Side-chain replacements in a nanobody against a DUF6894 family protein

A glutamate sat on a strand of our target, with a phenylalanine two positions along and a helix nearby. This was the site on a DUF6894 family protein from Mesorhizobium liriopis where a 126-residue nanobody was modelled. Every structure and binding effect here was predicted, and nothing was measured.

The target sequence: MPRYFFSEFFNGGRVIDDVGKECASDADARREAVEALVPAALKANADLAGKGAYSIHVTDETGRVLFIATLSVFPLDQETTNA

The starting nanobody: QVQLQESGGGLVQAGGSLRLSCAASGNTIDDYAFGWYRQAPGKERELVASISPTGMTRYADSVKGRFTISRDNAKNTVYLQMNSLKPEDTAVYYCAAKNMYRVPPSPNGRDEYTYWGQGTQVTVSS

A model of the two together, with the target as the first chain:
């Protein structure tokens, strides 16, 4: 089976996946990244003071980035405008 | 700065189980990724399992399905559960850590582990 690498990127930090994981297809690797995104982002977001992004970059064995799954938290500037 | 101390190694018969612990001190582990490495005599040190600060795990093919890495941030400890042990698993096992925000530059974009324990011997007899 093809091997895919799931590296994590935080606002200001990173963890590169040098080991990888075998998945049956690109679609399966994408599904795994998307399924992991929210639980991992919630853990990462505890360290992000209400503003930040958490990304999983999925690469193949050649180092090519196939897809990126991102969750971002933005502070809202102010209440919804009335004017 | 984090110091790492491994424990739980020993002699076990093939097919048996061991649980290694890596106790961290000097800092909390919340921002650290961990790896378990092993080195058999005359061999290069190899990564067998890793766990990210968010809990994502990876395993070398030789241990997949038999070993489980986990972390308990409240106890400042990382574990390696080793089941179905084989004689080829015999090695010194090292706990290693890296801070996700203090990753040194690397020529190939790979992260390097900067903190290492002293190692614990695992011996699997037939």
């Amino acid at each position: 089976m093809p091997r895919y690498f799931f590296s994590e990127f935080f606002n200001g930090g990173r963890v590169i996946d040098d080991v990888g994981k075998e998945c049956a297809s690109d679609a399966d690797a994408r599904r795994e990244a998307v399924e992991a995104l929210v639980p991992a982002a919630l853990k990462a977001n505890a360290d992000l003071a209400g503003k930040g992004a958490y990304s999983i970059h999925v690469t193949d064995e050649t180092g090519r980035v196939l897809f990126i799954a991102t969750l971002s938290v933005f502070p809202l500037d102010q209440e919804t405008t009335n004017a | 700065q984090v110091q790492l101390q491994e424990s739980g190694g020993g002699l076990v018969q093939a097919g048996g189980s061991l649980r290694l612990s890596c106790a961290a001190s000097g800092n909390t582990i919340d921002d650290y990724a961990f790896g378990w490495y092993r080195q058999a005599p005359g061999k290069e040190r190899e990564l067998v399992a890793s766990i990210s600060p968010t809990g994502m795990t990876r395993y070398a093919d030789s241990v997949k399905g038999r070993f489980t890495i986990s972390r308990d941030n409240a106890k400042n400890t990382v574990y390696l559960q080793m089941n179905s042990l084989k004689p080829e698993d015999t090695a010194v096992y090292y706990c290693a850590a890296k801070n996700m925000y203090r990753v040194p530059p690397s020529p190939n974009g790979r992260d390097e582990y900067t903190y290492w324990g002293q190692g614990t011997q695992v011996t699997v007899s037939s």

Numbering ran sequentially along each chain, without an antibody scheme. At the start, the nanobody's CDR2 loop hydrogen-bonded to the target's Glu8 through Ser52 and Thr54, and its Arg58 formed a salt bridge with the target's Asp17. The CDR3 loop lay along the target from Phe10 to Asp18. Each mutant was made from the best design so far and compared with it.

1. We begin with G55W and G109F, a mutant predicted to bind far more weakly. Gly55 in CDR2 had made no steady contact, and Gly109 in CDR3 had only grazed the target's Arg14 and Ile16. The mutant had no reliable modelled pose. Glycine permits tight turns and needs little room, so large rings may have strained or crowded either loop.

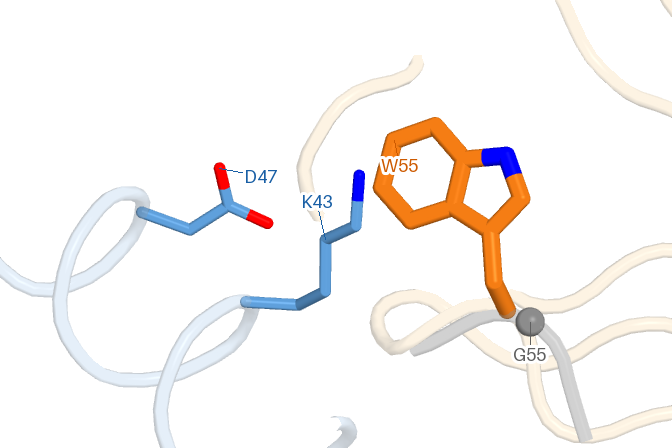
G55W near the target's Lys43 and Asp47, with the old side chain gray, the new one orange and target residues blue. These views use one predicted model apiece and draw its polar contacts as dashes; the text counts only contacts that most of the models share.

2. With S52K and R110Y, predicted affinity fell sharply. The nanobody's Ser52 had hydrogen-bonded to the target's Glu8, and its Arg110 had rested against the target's Asp18. No convincing complex emerged. Lysine might seem a natural partner for glutamate, but it may have been too long here, while tyrosine removed a positive charge beside an aspartate.

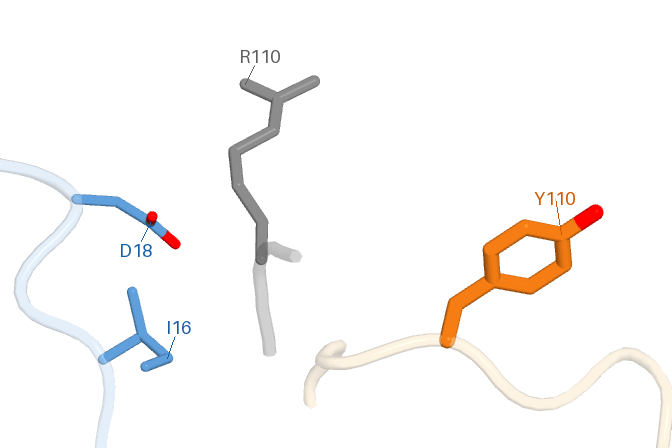
R110Y, laid onto the earlier design's pose, with the target's Ile16 and Asp18.

3. S52Y with M56Y was expected to be a much weaker binder. Both original CDR2 residues had met the target's Glu8, serine through a hydrogen bond and methionine through packing. The mutant's placement was uncertain, perhaps because two stiff rings could not share that space.

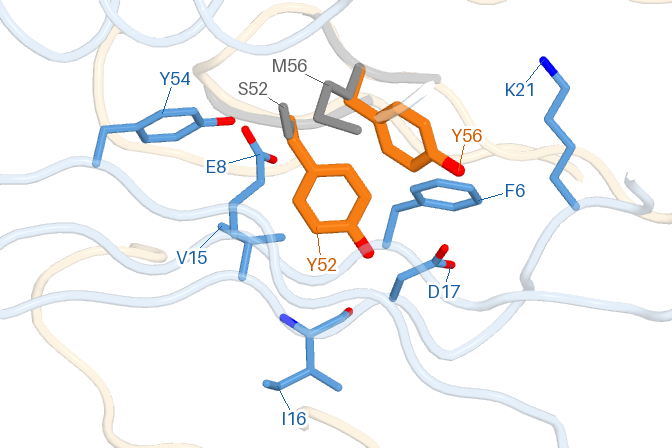
S52Y and M56Y, laid onto the earlier design's pose, around target residues including Phe6, Glu8 and Val15.

4. Next came G55Y and G109N, far inferior by the score. Neither glycine had offered much contact to lose, and the mutant gave no trustworthy pose, so contacts did not explain the result. Bulk at 55 or lost flexibility at 109 could have been responsible.

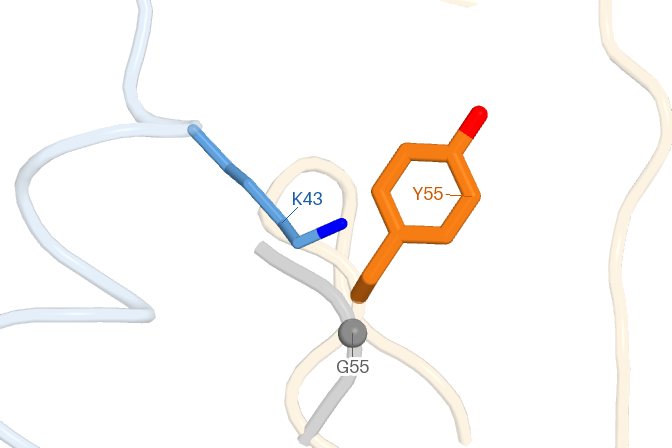
G55Y beside the target's Lys43.

5. The combination of T54W, R58K and K98M was predicted to bind much more weakly. Besides bonding to Glu8, the nanobody's Thr54 had fitted against the target's Phe10, Ala40 and Ala44. Arg58 had spread across the target's Phe6, Asp17 and Val19 to Lys21, while Lys98 in CDR3 had been peripheral. The model could not place the mutant with confidence. Tryptophan was plausibly too large for threonine's niche, and lysine lacked arginine's broad, flat tip.

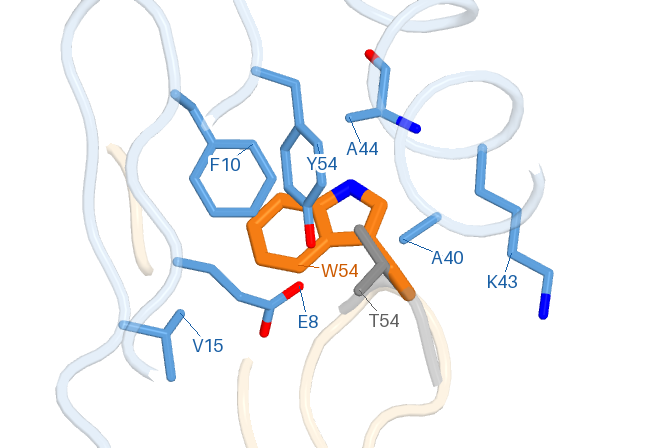
T54W, laid onto the earlier design's pose, among target residues including Glu8, Phe10, Ala40 and Ala44.

6. A33P, S50K and P104D left predicted affinity about the same. In CDR1, proline lay against the target's Val15 as alanine had. In CDR2, Lys50 formed a salt bridge with the target's Asp18, where serine had merely brushed Val19. Position 104 in CDR3 stayed out of steady contact. However, the nanobody's Arg110 left Asp18, and its Asp111 lost its bonds to the target's Arg14 and Ile16. Gains and losses may have cancelled, and the starting design remained the best so far.

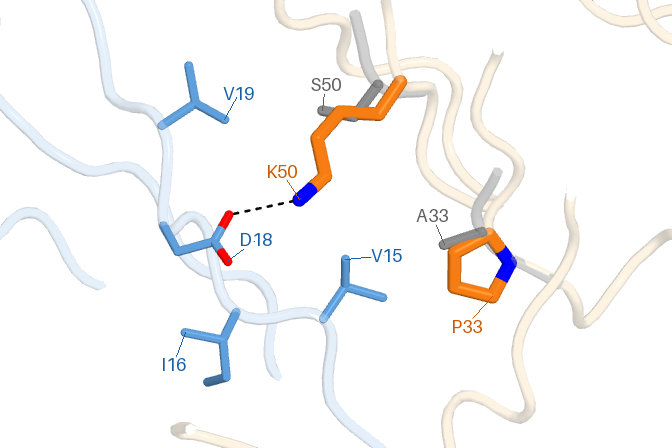
S50K and A33P with the target's Val15, Ile16, Asp18 and Val19.

7. For T54V, R110L and D111N, predicted affinity decreased steeply, and no dependable pose was found. Valine kept threonine's shape but lacked the hydroxyl that could bond to the target's Glu8. The two CDR3 replacements removed the charges facing the target's Asp18 and Arg14. Any of these polar losses could have mattered.

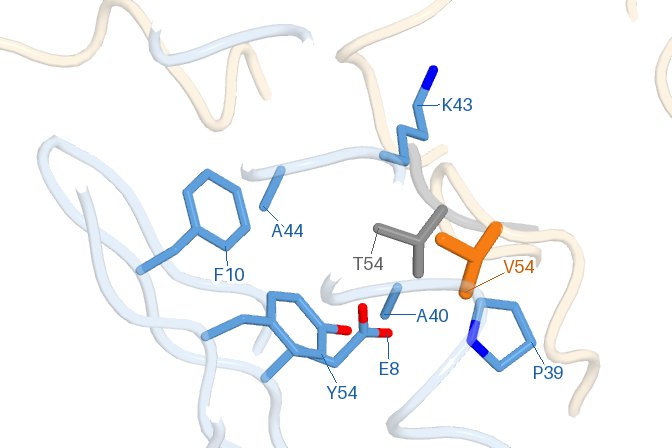
T54V among target residues including Glu8, Phe10, Ala40 and Lys43.

8. The mutant carrying S50H and D111S was expected to be a far weaker binder. The nanobody's Asp111 had paired with the target's Arg14 and hydrogen-bonded to the Ile16 backbone, whereas Ser50 had made little contact. No secure pose remained. Serine could not supply the salt bridge, but mutant 6 had lost that bridge without a net penalty, so histidine may have contributed too.

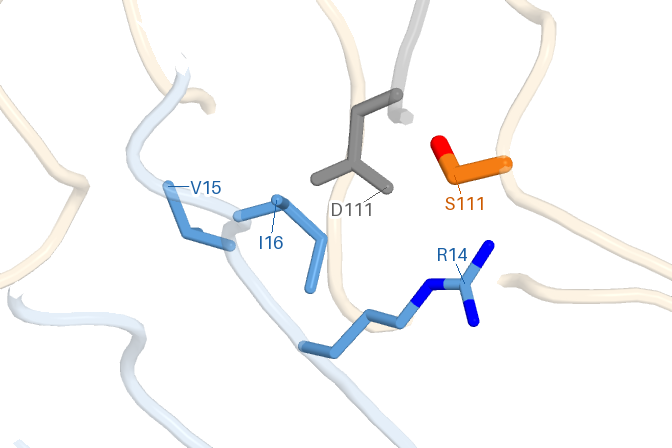
D111S, laid onto the earlier design's pose, with the target's Arg14, Val15 and Ile16.

9. M56L, Y101L and G109Y together scored as far inferior. Met56 had leaned on the target's Glu8, and Tyr101 in CDR3 had covered the target's Gly12 and Gly13. The binding mode became uncertain. Branched leucine may have fitted worse than either flexible methionine or flat tyrosine, and a ring at 109 was again a possible burden.

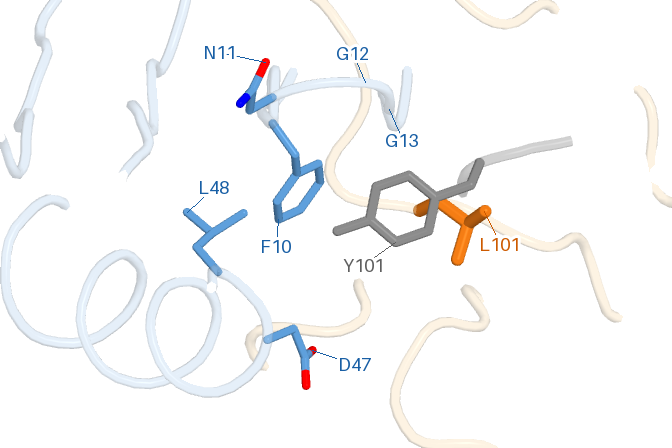
Y101L, laid onto the earlier design's pose, near target residues including Phe10, Asn11, Gly12 and Gly13.

10. G55D and P104D gave a mutant predicted to bind more tightly. Where glycine had made no steady contact, Asp55 packed against Lys43 on the target's helix and formed a salt bridge with it. Asp104 still had no steady partner, although the nanobody's Arg110 gained a salt bridge with the target's Asp18. Pairing with the lysine was the likeliest explanation, though it was not isolated. Both replacements were carried forward.

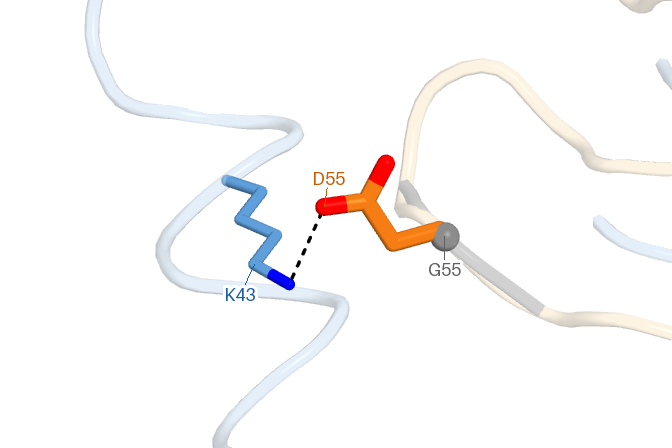
G55D beside the target's Lys43.

11. Adding T54D and Y59F made predicted affinity drop a long way. The nanobody's Thr54 had bonded to the target's Glu8 and nestled among its Phe10, Tyr54 and helix, while Tyr59 in CDR2 had only skimmed the target's Val19. The pose was no longer reliable. Aspartate probably placed an unwelcome negative charge beside the glutamate, in partly nonpolar surroundings.

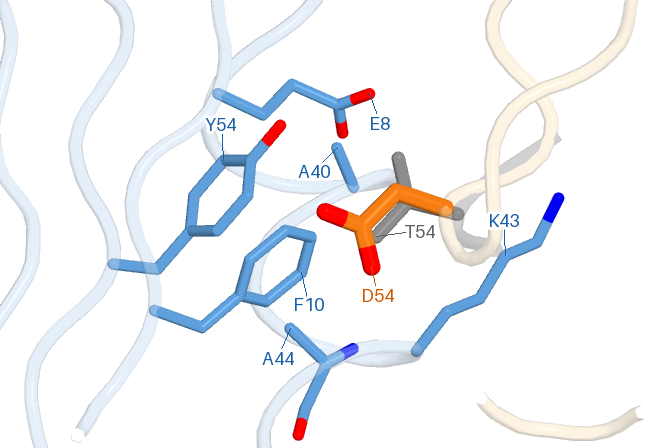
T54D, laid onto the earlier design's pose, with target residues including Glu8, Phe10 and Lys43.

12. With T57A, Y101Q and E112L, the nanobody was expected to be a stronger binder. Gln101 exchanged tyrosine's packing on the target's Gly12 and Gly13 for a hydrogen bond to the Asn11 backbone, a natural role for an amide. Positions 57 in CDR2 and 112 in CDR3 made no steady contact before or after. The nanobody's Pro53 also gained the target's Phe10, and Met100 gained Gly13 and Arg14, while Thr54 left the target's Tyr54. Credit could not be divided, and all three replacements entered the best design so far.

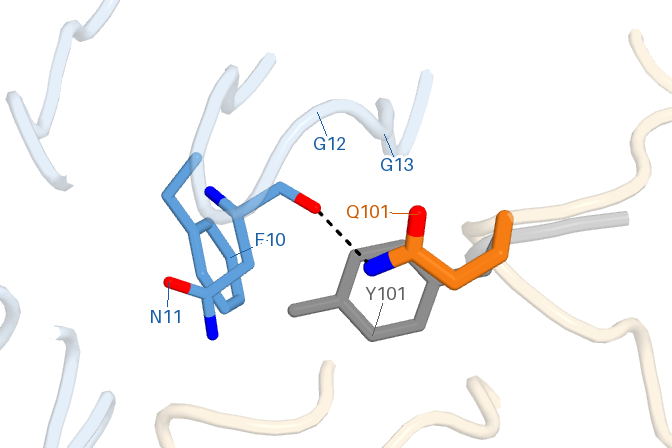
Y101Q with the target's Phe10, Asn11, Gly12 and Gly13.

13. D55G, M56L and R110L produced a large decrease in predicted affinity. They removed the partner of the target's Lys43, altered the side chain against its Glu8 and took the positive charge away from its Asp18. No credible pose survived. The starting design had been placed successfully with Gly55, which cast suspicion on the leucines as well.

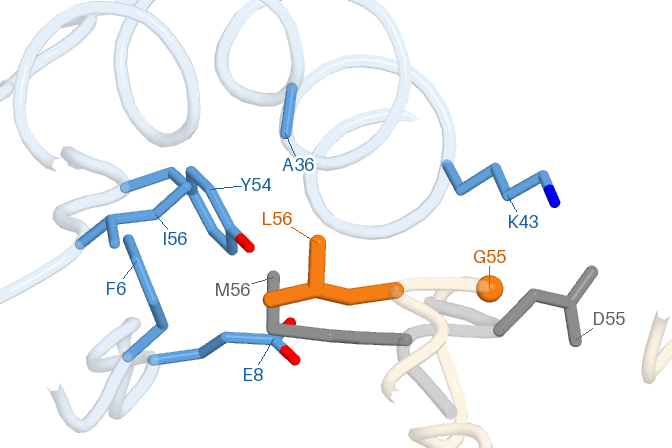
M56L and D55G with target residues including Phe6, Glu8 and Lys43.

14. M56I with D111F was predicted to bind more weakly. Ile56 still touched the target's Glu8, but Phe111 kept neither aspartate's salt bridge with the target's Arg14 nor its packing on Ile16. The nanobody also lost hydrogen bonds from Met100 and Gln101, along with the contact from Ala33. Losing the charge pair may have loosened CDR3, though isoleucine could have shared the blame.

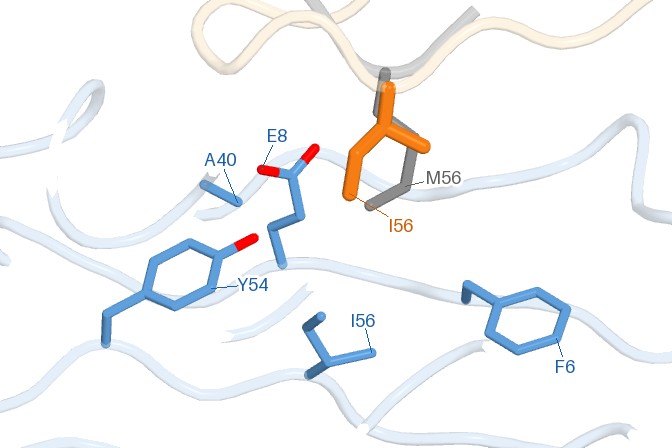
M56I with target residues including Phe6, Glu8 and Tyr54.

15. Predicted affinity increased with M100Y and S106G, both in CDR3. Tyr100 kept methionine's packing on the target's Phe10 and Gly13 and its backbone hydrogen bond with Arg14. It gave up packing on Arg14 but reached Val15 and Asn11, hydrogen-bonding to the latter. The nanobody's Ser52 also gained the target's Val15, while position 106 had no steady partner in either form. A ring with a polar tip seemed to suit this mixed surface, and both replacements were kept.

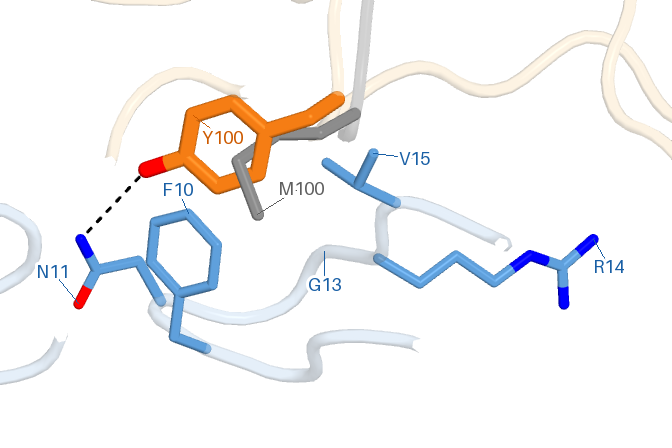
M100Y with the target's Phe10, Asn11, Gly13, Arg14 and Val15.

16. Y100M, P105A and G109K were inferior by the score. Methionine still packed on the target's Phe10, but lacked tyrosine's hydrogen bonds with Asn11 and Arg14. The nanobody's Gln101 switched from Asn11 to Arg14, and its Ala33 and Ser52 left Val15. Positions 105 and 109 remained marginal. This supported a role for tyrosine, although the accompanying replacements could also have reshaped CDR3.

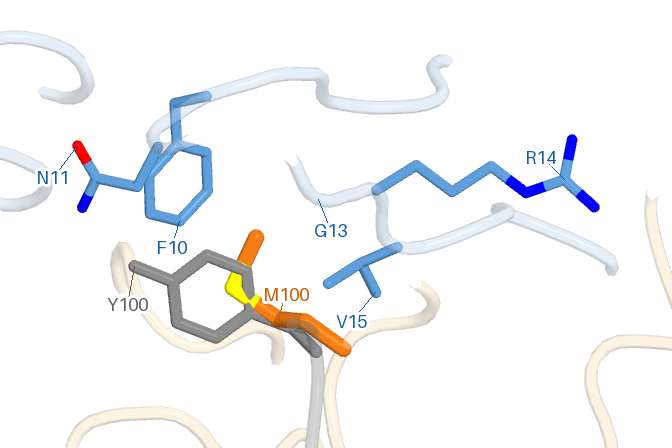
Y100M with target residues including Phe10, Asn11 and Arg14.

17. The pair Y100L and Q101L was expected to bind far more weakly. Leu100 retained only the target's Phe10 and Val15, and Leu101 touched Gly12. All the hydrogen bonds from these positions disappeared, and the nanobody's Pro53 and Thr54 lost Phe10. A new salt bridge from framework Lys64 to the target's Glu22 came with a like charge nearby, the target's Arg3. Nonpolar packing alone appeared insufficient at this turn.

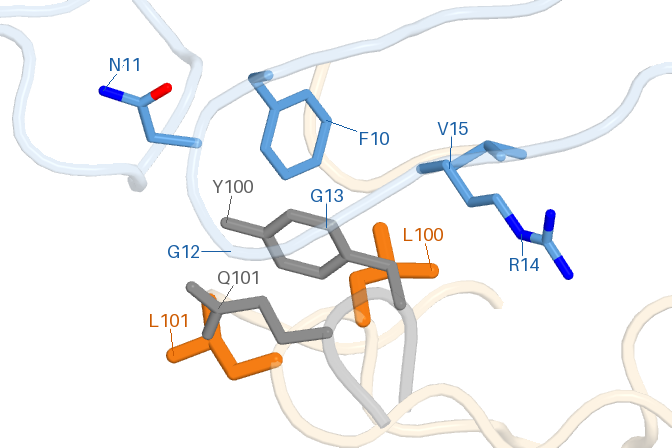
Y100L and Q101L along the target from Phe10 to Val15.

18. With D55G, M56L and Y100M, predicted affinity decreased greatly, and the model settled on no clear pose. The nanobody lost the side chains that had bonded to the target's Lys43 and Asn11, and changed the one lying on Glu8. Every mutant containing Leu56 had lacked a reliable pose, but that replacement was never tried alone.

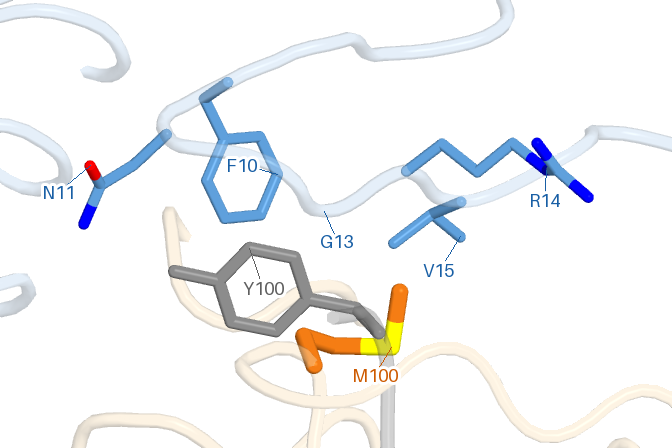
Y100M near the target's Phe10, Asn11, Gly13, Arg14 and Val15.

The best design overall was mutant 15, carrying G55D, T57A, M100Y, Y101Q, P104D, S106G and E112L. It had a confidently modelled interface and was predicted to bind far more tightly than the start.

Its sequence: QVQLQESGGGLVQAGGSLRLSCAASGNTIDDYAFGWYRQAPGKERELVASISPTDMARYADSVKGRFTISRDNAKNTVYLQMNSLKPEDTAVYYCAAKNYQRVDPGPNGRDLYTYWGQGTQVTVSS

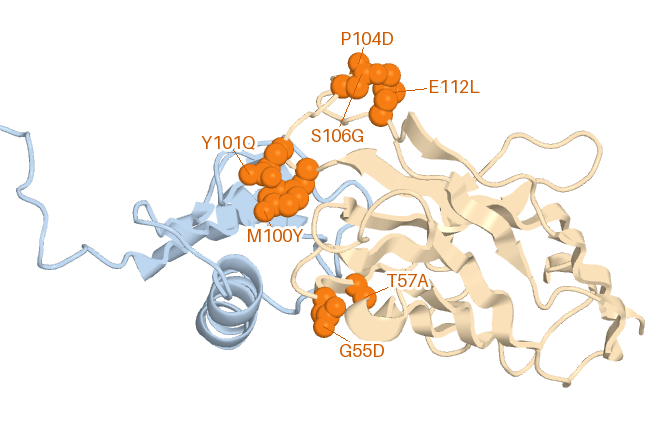
The final complex, with the target pale blue, the nanobody pale orange and side chains that differ from the start as orange spheres.

So what did this target want? In CDR2, the predictions favored small hydroxyl side chains at 52 and 54 for the target's Glu8, with methionine alongside at 56. They favored aspartate at 55 for the target's Lys43, and retained arginine at 58 for its Asp17. In CDR3, they favored tyrosine at 100 and glutamine at 101, combining packing on the target's Phe10 with hydrogen bonds to Asn11 and the Arg14 backbone. Arg110 and Asp111 complemented the target's Asp18 and Arg14.

The predictions disfavored mutants with bulky residues at 52, 54 or 55, an acid at 54, branched side chains at 56, leucines at 100 and 101, or replacements of Gly109, Arg110 or Asp111. Since replacements always came in groups, these remained inferences about individual positions. Overall, the models favored closely sized side chains with a matching charge or hydrogen bond over added nonpolar bulk.